# A two-helix minibinder against a DUF3168 domain-containing protein

A phenylalanine on one strand of the target, a DUF3168 domain-containing protein, sat where both helices of a 64-residue minibinder and their connecting loop gathered. From there, the binder reached across neighbouring strands to the target's loops. All structures and effects described here were computed, and none was confirmed by experiment.

Target sequence: MKKIDEFIAGKLIEACGKQVNVSPVIAKENVKLPLIIYACESFEAVHTKTKLEGYWSNYTIDIYTETHEEGSALSDKVIDALDGVQSEIVEQCTIESGSVDYTTCYIHTLKFRLAHE

Starting binder: MSSSSSSEANISPLRHAISRFESLRERYKELAANGGDPENAVLYAEYAEYARELRELLERLLRQ

Predicted starting complex, target first:
Amino acid sequence: MKKIDEFIAGKLIEACGKQVNVSPVIAKENVKLPLIIYACESFEAVHTKTKLEGYWSNYTIDIYTETHEEGSALSDKVIDALDGVQSEIVEQCTIESGSVDYTTCYIHTLKFRLAHE
Amino acid sequence: MSSSSSSEANISPLRHAISRFESLRERYKELAANGGDPENAVLYAEYAEYARELRELLERLLRQ
């Protein structure tokens, strides 16, 4: 999963900009919005005939913002960066679902399913 | 009077993130203990570290 984590983080930073806090790495002195975290919620091995082909992994990306408009804009950028993307190690990456919640800030949650090695 | 500042909007995301990583830590701990794919142990260790780091940050922010 380390290479997949690096792939996702790189795409998020590229799409959203360095000023957005990405990954569980948060500034040591405070937490600033917008914040994006991602995690592998589950994975499963993929077998064909006689061997392990790779994995299907389910990733969750949470986007924390002060306003709904900001969260929607970042969600669109994340989807544009990840949906349908391929690389040497990622064969398939598909947006599965999205949701919005509000507590003291907006939380846009995107779920992606990845086929990878 | 609570001295919660405008940082309450920042603390709430931190609490949510901690909860997510603690939940994943427990899930992968159990999966790794059951002799499954060794990637489960890797994810357990990773999310345990994230949860610990974020909880330490939360404790520092709450002391201010």
């Amino acid at each position: 999963m380390k290479k997949i984590d690096e792939f996702i983080a790189g795409k998020l930073i590229e799409a959203c900009g360095k000023q957005v806090n990405v990954s569980p790495v948060i500034a040591k002195e405070n937490v600033k919005l917008p914040l994006i975290i991602y995690a592998c919620e589950s994975f499963e091995a993929v077998h064909t005939k006689t061997k392990l082909e790779g994995y299907w992994s389910n990733y969750t990306i949470d986007i924390y913002t002060e306003t709904h408009e900001e969260g929607s804009a970042l969600s669109d950028k994340v989807i544009d960066a990840l949906d349908g993307v391929q690389s040497e190690i990622v064969e398939q990456c598909t947006i599965e679902s999205g949701s919005v919640d509000y507590t003291t800030c907006y939380i846009h949650t995107l779920k992606f399913r990845l086929a990878h090695e | 009077m609570s001295s919660s500042s405008s940082s309450e909007a920042n603390i709430s995301p931190l609490r949510h993130a901690i909860s997510r990583f603690e939940s994943l830590r427990e899930r992968y701990k159990e999966l790794a203990a059951n002799g499954g794919d060794p990637e489960n142990a890797v994810l357990y260790a990773e999310y345990a570290e994230y949860a610990r780091e974020l909880r330490e940050l939360l404790e520092r922010l709450l002391r201010q």

That phenylalanine was target Phe43. Each variant carried two binder mutations and was compared with the working design, the best sequence up to that point.

## Variant 1

The mutations p.Leu24Ile (helix 1) and p.Leu57Ala (helix 2) were predicted to be neutral together, and the starting sequence remained the working design. Isoleucine, an isomer of leucine, kept the packing against target Glu41. Leu57 had only grazed the target loop from Ile26 to Val31, so shortening it probably cost little.

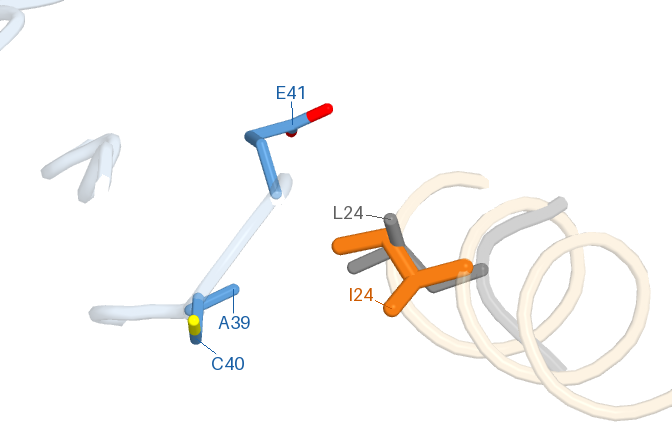
Binder p.Leu24Ile beside target Ala39, Cys40 and Glu41, with the old side chain gray, the new one orange and target residues blue. These views use one predicted model apiece and draw its polar contacts as dashes; the text counts only contacts that most of the models share.

## Variant 2

With p.Phe21Leu (helix 1) and p.Tyr47His (helix 2), computed binding fell steeply, and the pair was dropped. No reliable placement of the binder emerged. Phe21 had rested on target Ile37, while Tyr47 had covered target Ala39 and hydrogen-bonded to the backbone of Cys40. Smaller side chains may have left this hydrophobic patch poorly covered.

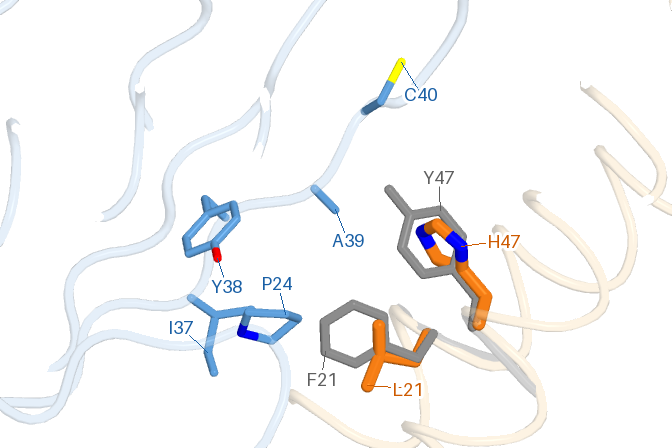
Binder p.Phe21Leu and p.Tyr47His with target Ile37, Ala39 and Cys40.

## Variant 3

Combining p.Tyr28Glu (helix 1) with p.Arg60Met (helix 2) was predicted to be strongly deleterious, so neither was kept. The complex could not be modelled with confidence. Tyr28 had packed against target Phe43 and hydrogen-bonded to the backbone of Cys40, Glu41 and Ser42, a dual role that glutamate would struggle to fill. Methionine also could not reproduce the hydrogen bond from Arg60 to the backbone of target Lys28.

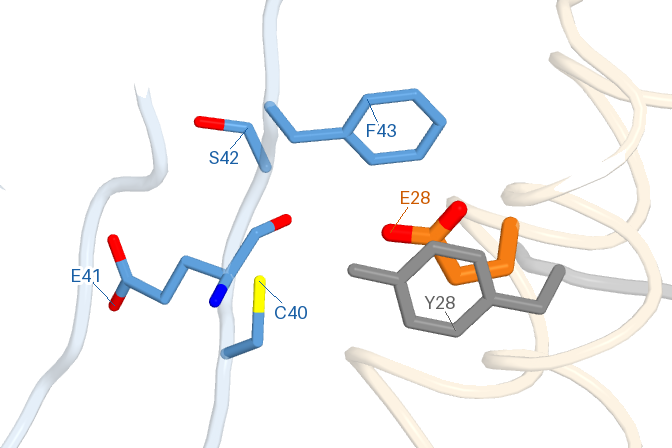
Binder p.Tyr28Glu beside target Cys40, Glu41, Ser42 and Phe43.

## Variant 4

The helix 2 pair p.Glu39Ile and p.Leu57Glu underperformed in silico and was set aside. Ile39 still packed against target Met1 and Phe43 and added Tyr55, but lacked glutamate's hydrogen bond to the Met1 backbone. Glu57 bonded to the backbone of target Val31, and binder Glu53 formed a salt bridge with target Lys28. Binder Leu43 lost touch with target Cys40. These mixed changes did not clearly explain the decline.

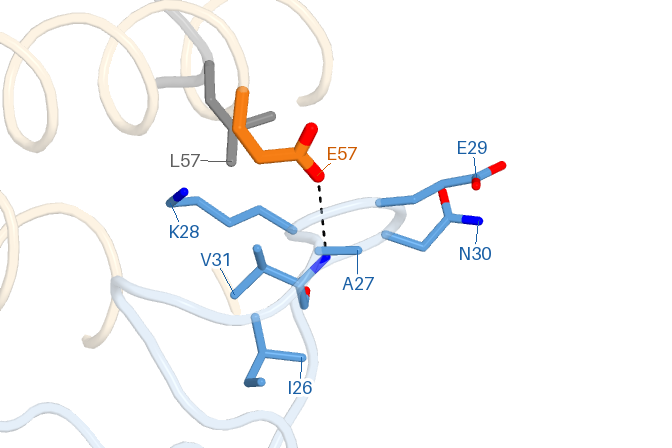
Binder p.Leu57Glu along the target loop from Ile26 to Val31.

## Variant 5

Introducing p.Leu24Glu (helix 1) and p.Glu39Asp (helix 2) was expected to reduce affinity sharply, and both were discarded. The binder's position became uncertain. Leu24 had lain against target Glu41, so a glutamate there might have been repelled. The shorter aspartate might also have fallen short of target Met1 and Phe43.

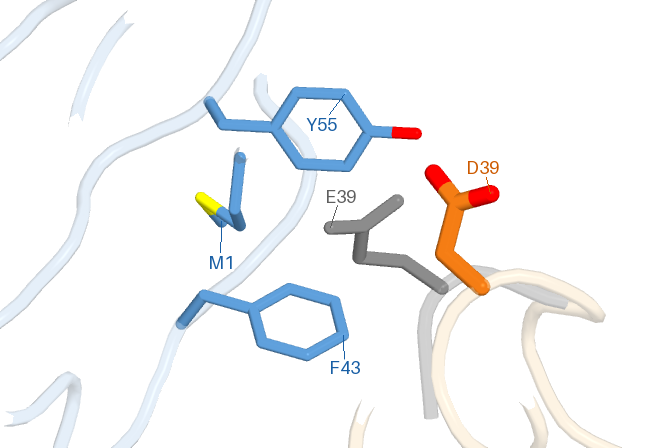
Binder p.Glu39Asp, laid onto the earlier design's pose, with target Met1, Phe43 and Tyr55.

## Variant 6

After p.Ala9Leu (helix 1) and p.Glu39Leu (helix 2), computed binding was essentially unchanged, and the working design stood. Ala9 had brushed target Thr104, and Leu9 found no lasting contact. Leu39 packed against target Met1, Phe43 and Tyr55 without glutamate's hydrogen bond to Met1, suggesting that this bond was dispensable.

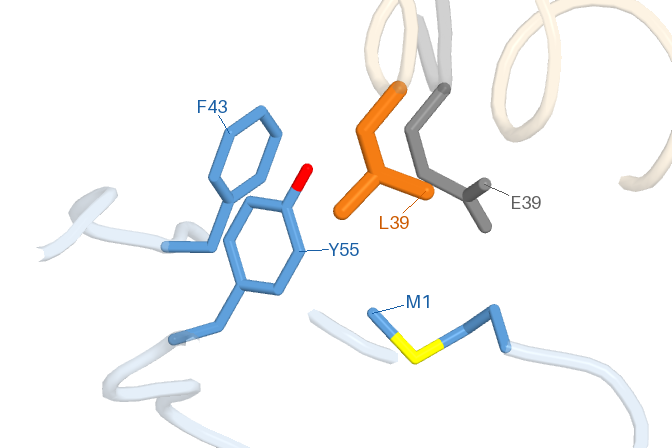
Binder p.Glu39Leu among target Met1, Phe43 and Tyr55.

## Variant 7

Together, p.Pro13Asp and p.Arg20Ser in helix 1 were predicted to destabilize the complex severely and were rejected. No dependable binding arrangement was found. Pro13 had nestled among target Leu33, Tyr64 and Cys105, hydrophobic surroundings in which a charge would probably be costly. Serine, meanwhile, could not replace the salt bridge between Arg20 and target Asp62.

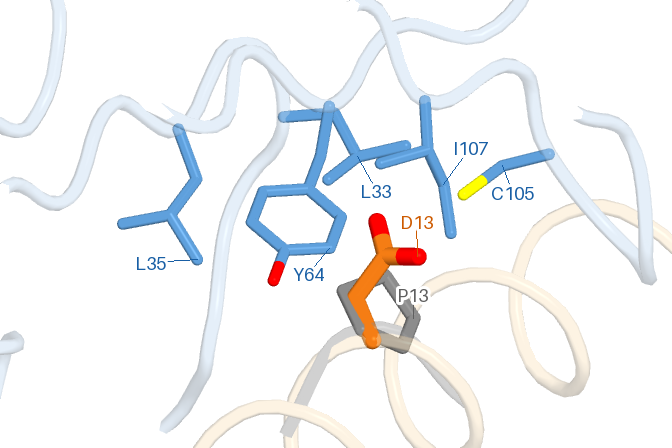
Binder p.Pro13Asp, laid onto the earlier design's pose, near target Leu33, Tyr64 and Cys105.

## Variant 8

The helix 1 mutations p.Ser12Arg and p.His16Tyr underperformed by a wide margin in silico and were not retained. Arg12 touched target Thr104 but lost serine's hydrogen bonds to Thr103 and Thr104. Tyr16 packed against target Tyr64 and Thr103, giving up histidine's hydrogen bond to Tyr64 and its contact with Ile107. A new bond from binder Arg20 to target Thr60 apparently could not compensate.

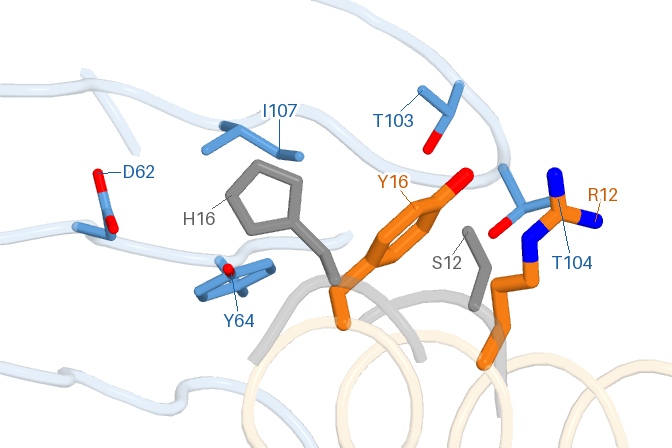
Binder p.His16Tyr and p.Ser12Arg with target Tyr64, Thr103, Thr104 and Ile107.

## Variant 9

With p.Phe21Val and p.Tyr28Leu, both in helix 1, computed binding dropped heavily, and the pair was abandoned. The model gave no trustworthy docking. Both replacements were hydrophobic, but valine offered less surface to target Ile37, and leucine had no hydroxyl for the target backbone from Cys40 to Ser42. Either loss could have been responsible.

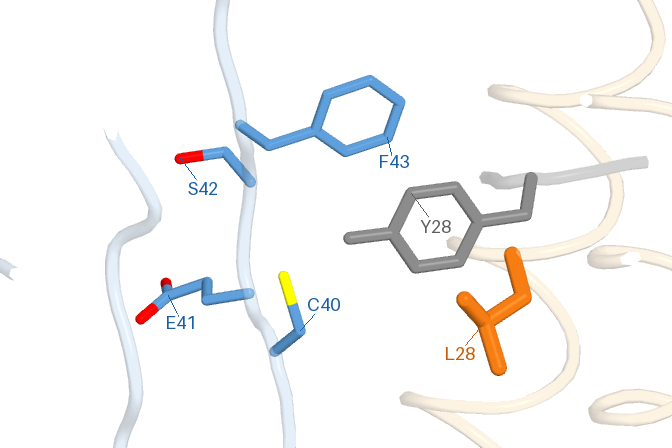
Binder p.Tyr28Leu, laid onto the earlier design's pose, beside target Cys40 through Phe43.

## Variant 10

Pairing p.Asn10Val with p.Leu24Ile in helix 1 was predicted to be beneficial, and this became the working design. Asn10 had touched target Val31 and bonded to its backbone. Valine traded that bond for broader packing across target Val31, Lys32 and Leu33. Ile24 stayed on target Glu41, while binder Phe21 gained target Ala39 and binder Leu43 lost target Cys40. Those shifts had also occurred in the neutral variant 1, which hinted at a role for Val10 without isolating it.

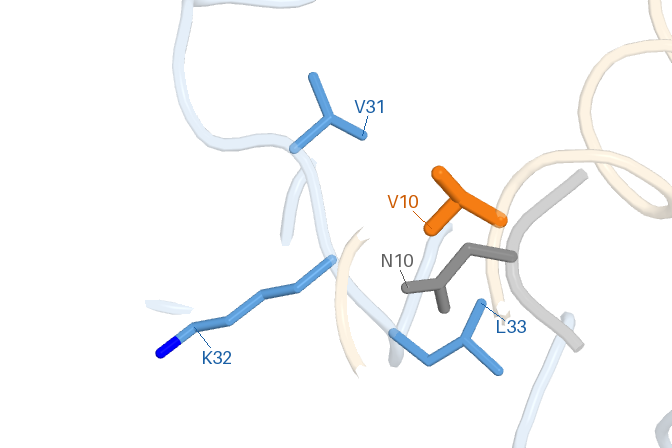
Binder p.Asn10Val against target Val31, Lys32 and Leu33.

## Variant 11

Adding p.Pro13Ala (helix 1) and p.Leu57Glu (helix 2) was expected to enhance affinity, and both joined the working design. Ala13 kept proline's contact with target Tyr64 but released Leu33. New hydrogen bonds linked the backbone of binder Ala17 to target Tyr64, binder Ser6 to target Glu66, and binder Ser12 to target Thr103. Ser12 no longer packed against target Thr104, and binder Glu39 lost its bond to target Met1.

Alanine is small and favors helices, so it may have let helix 1 settle differently. Residue 57 moved from target Val31 to the positively charged Lys28, though without a salt bridge. Because Glu57 had also appeared in the poorer variant 4, its own contribution was uncertain.

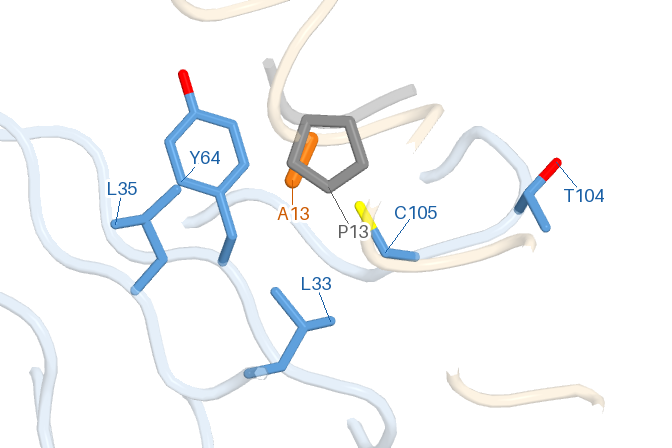
Binder p.Pro13Ala near target Leu33, Tyr64 and Cys105.

## Variant 12

The combination of p.Val10Leu (helix 1) and p.Glu49Asp (helix 2) performed on a par with the working design in silico and did not replace it. Leucine covered target Val31, Lys32 and Leu33 just as valine had, suggesting that either hydrophobic shape suited this loop. Neither acid at position 49 engaged the target consistently.

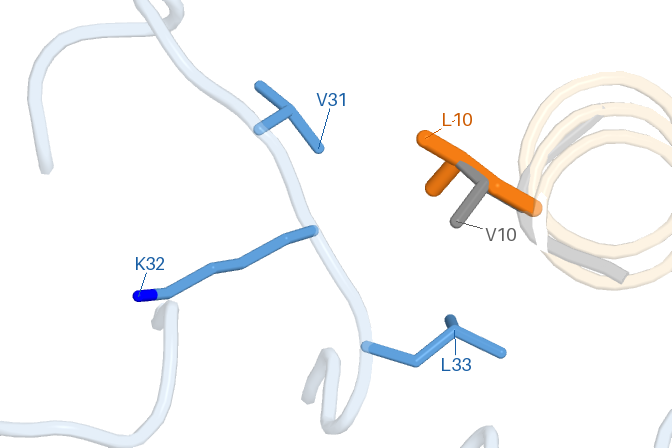
Binder p.Val10Leu beside target Val31, Lys32 and Leu33.

## Variant 13

In helix 1, p.Ala9Met and p.Leu31Lys left computed binding about level and were not adopted. The longer Met9 packed against target Glu66, Thr104 and Cys105, which alanine had only skimmed. However, binder Ser6 lost its hydrogen bond to target Glu66, perhaps offsetting that gain. Position 31 stayed clear of the interface.

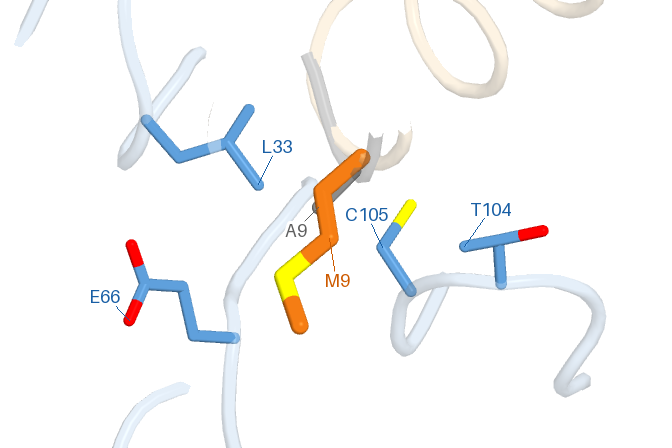
Binder p.Ala9Met with target Glu66, Thr104 and Cys105.

## Variant 14

The helix 1 pair p.Arg20Pro and p.Tyr28Phe was predicted to be highly deleterious and was discarded. Arg20 had formed salt bridges with target Glu41 and Asp62 and packed against Thr60. Proline did none of this and may have distorted the helix. Phe28 still met target Phe43 but, lacking a hydroxyl, lost the bonds to the backbone from Cys40 to Ser42. The hydrogen bond between binder Ala17 and target Tyr64 also disappeared.

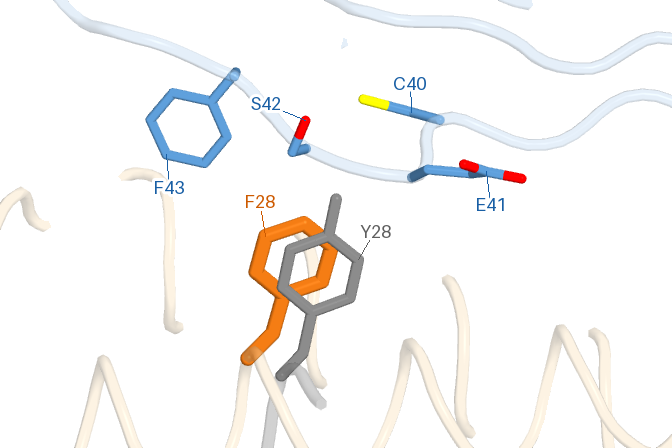
Binder p.Tyr28Phe beside target Cys40, Glu41, Ser42 and Phe43.

## Variant 15

Installing p.His16Tyr (helix 1) and p.Asn40Trp (helix 2) was expected to reduce affinity, so the working design was retained. Tyr16 packed against target Tyr64 and Ile107 but again missed histidine's hydrogen bond. Trp40 took over asparagine's contact with target Phe43, while binder Tyr28 and Asp37 stopped packing there, possibly crowded by the large ring. Binder Ala17 also lost target Ile37.

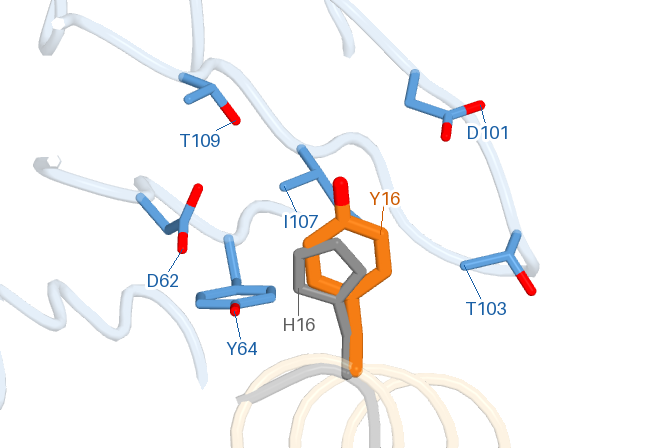
Binder p.His16Tyr near target Tyr64 and Ile107.

## Variant 16

Together, p.Leu31Lys (helix 1) and p.Leu54Val (helix 2) were predicted to be neutral and were not carried forward. Lys31 again made no persistent contact. Leu54 had grazed target Ser23, whereas Val54 packed against target Ile26. Binder Tyr28 gained packing with target Ser42, but binder Ala17 lost its packing with target Ile37 and Tyr64, so the changes may have cancelled.

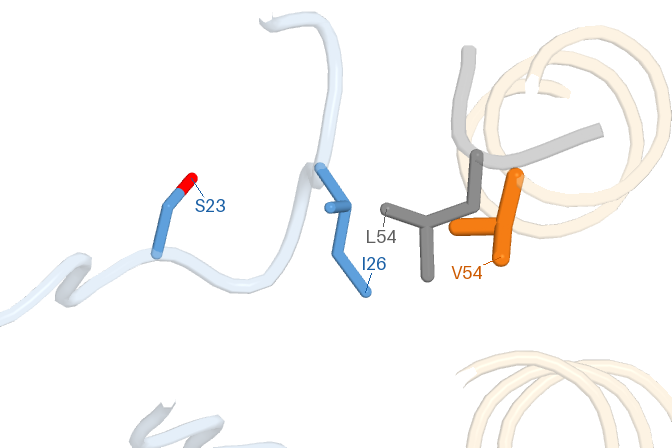
Binder p.Leu54Val with target Ser23 and Ile26.

## Variant 17

With p.Arg27Lys (helix 1) and p.Glu57Ala (helix 2), expected affinity scarcely moved, and neither was kept. Lysine, another long hydrogen-bond donor, preserved arginine's bond to the backbone of target Glu41. Ala57 retained only a glancing contact with target Lys28 and Val31, suggesting that the packing of Glu57 against Lys28 mattered little.

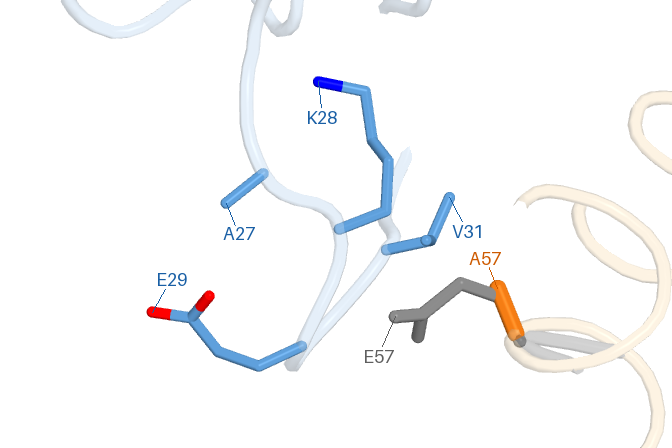
Binder p.Glu57Ala near target Lys28 and Val31.

## Variant 18

The helix 2 mutations p.Tyr50Asn and p.Arg60Leu roughly matched the working design in silico, leaving it in place. Asn50 still touched target Pro24, so an aromatic ring seemed unnecessary there. In the working design, Arg60 only skirted target Lys28, Glu29 and Asn30, and leucine's lack of contact probably sacrificed little.

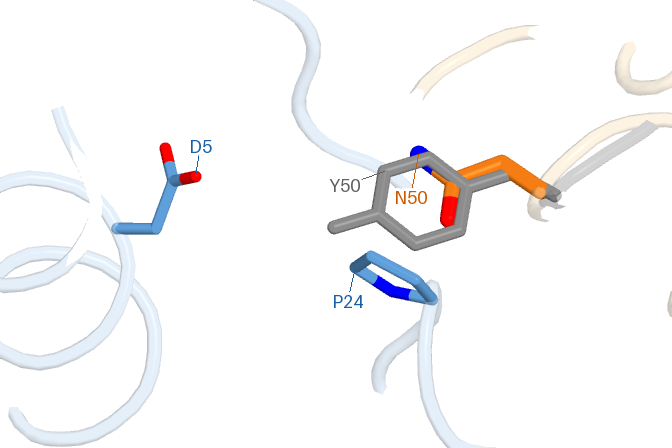
Binder p.Tyr50Asn with target Asp5 and Pro24.

## Variant 19

Combining p.Glu8Trp and p.Ala13Val in helix 1 was predicted to destabilize the complex, and the pair was rejected. Glu8 had brushed target Thr104, and Trp8 found no stable partner. Val13 reached target Leu33 as well as Tyr64, but binder Val10 lost Leu33. Binder Ser12 gained contacts with target Thr104 and binder Glu39 bonded to target Met1, while the hydrogen bonds from binder Ser6 and Ala17 vanished. The branched valine may have undone the seating that alanine allowed.

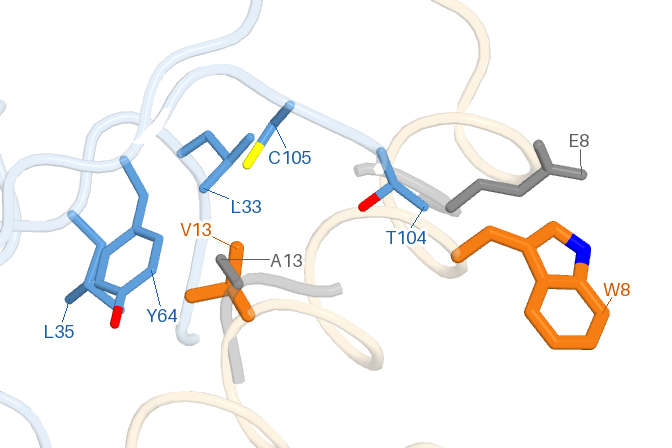
Binder p.Ala13Val and p.Glu8Trp near target Leu33, Tyr64 and Thr104.

## The final design

Variant 11 was the best overall, carrying p.Asn10Val, p.Pro13Ala, p.Leu24Ile and p.Leu57Glu. It outperformed the starting binder in silico, and its interface was predicted with confidence.

Final binder: MSSSSSSEAVISALRHAISRFESIRERYKELAANGGDPENAVLYAEYAEYARELREELERLLRQ

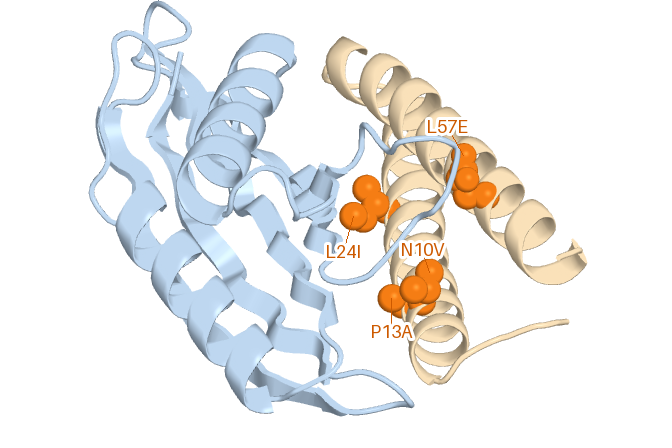
The final complex, with the target pale blue, the binder pale orange and side chains that differ from the start as orange spheres.

## What the predictions favored

Because mutations came in pairs, these preferences were inferred. Along the target strand from Ile37 to Phe43, the predictions favored keeping the binder's aromatics: Phe21 over Ile37 and Ala39, Tyr47 at Ala39 and Cys40, and Tyr28 against Phe43 with its hydroxyl on the target backbone. Every variant replacing any of them fared far worse.

Target Glu41 and Asp62 favored the positive charge of binder Arg20, with leucine or isoleucine alongside at binder position 24. Around target Tyr64, the predictions favored a small alanine at binder position 13 and histidine at 16, with Ser12 bonding to target Thr103. The target loop from Val31 to Leu33 suited valine or leucine at binder position 10. Binder positions 9, 31, 49, 50, 54, 57 and 60 each tolerated a substitution, as did 27 with lysine and 39 with leucine.

The changes to avoid, on this computed evidence, were acids at binder positions 13 and 24, loss of Arg20 or the Tyr28 hydroxyl, and added bulk at 12, 13, 16 or 40.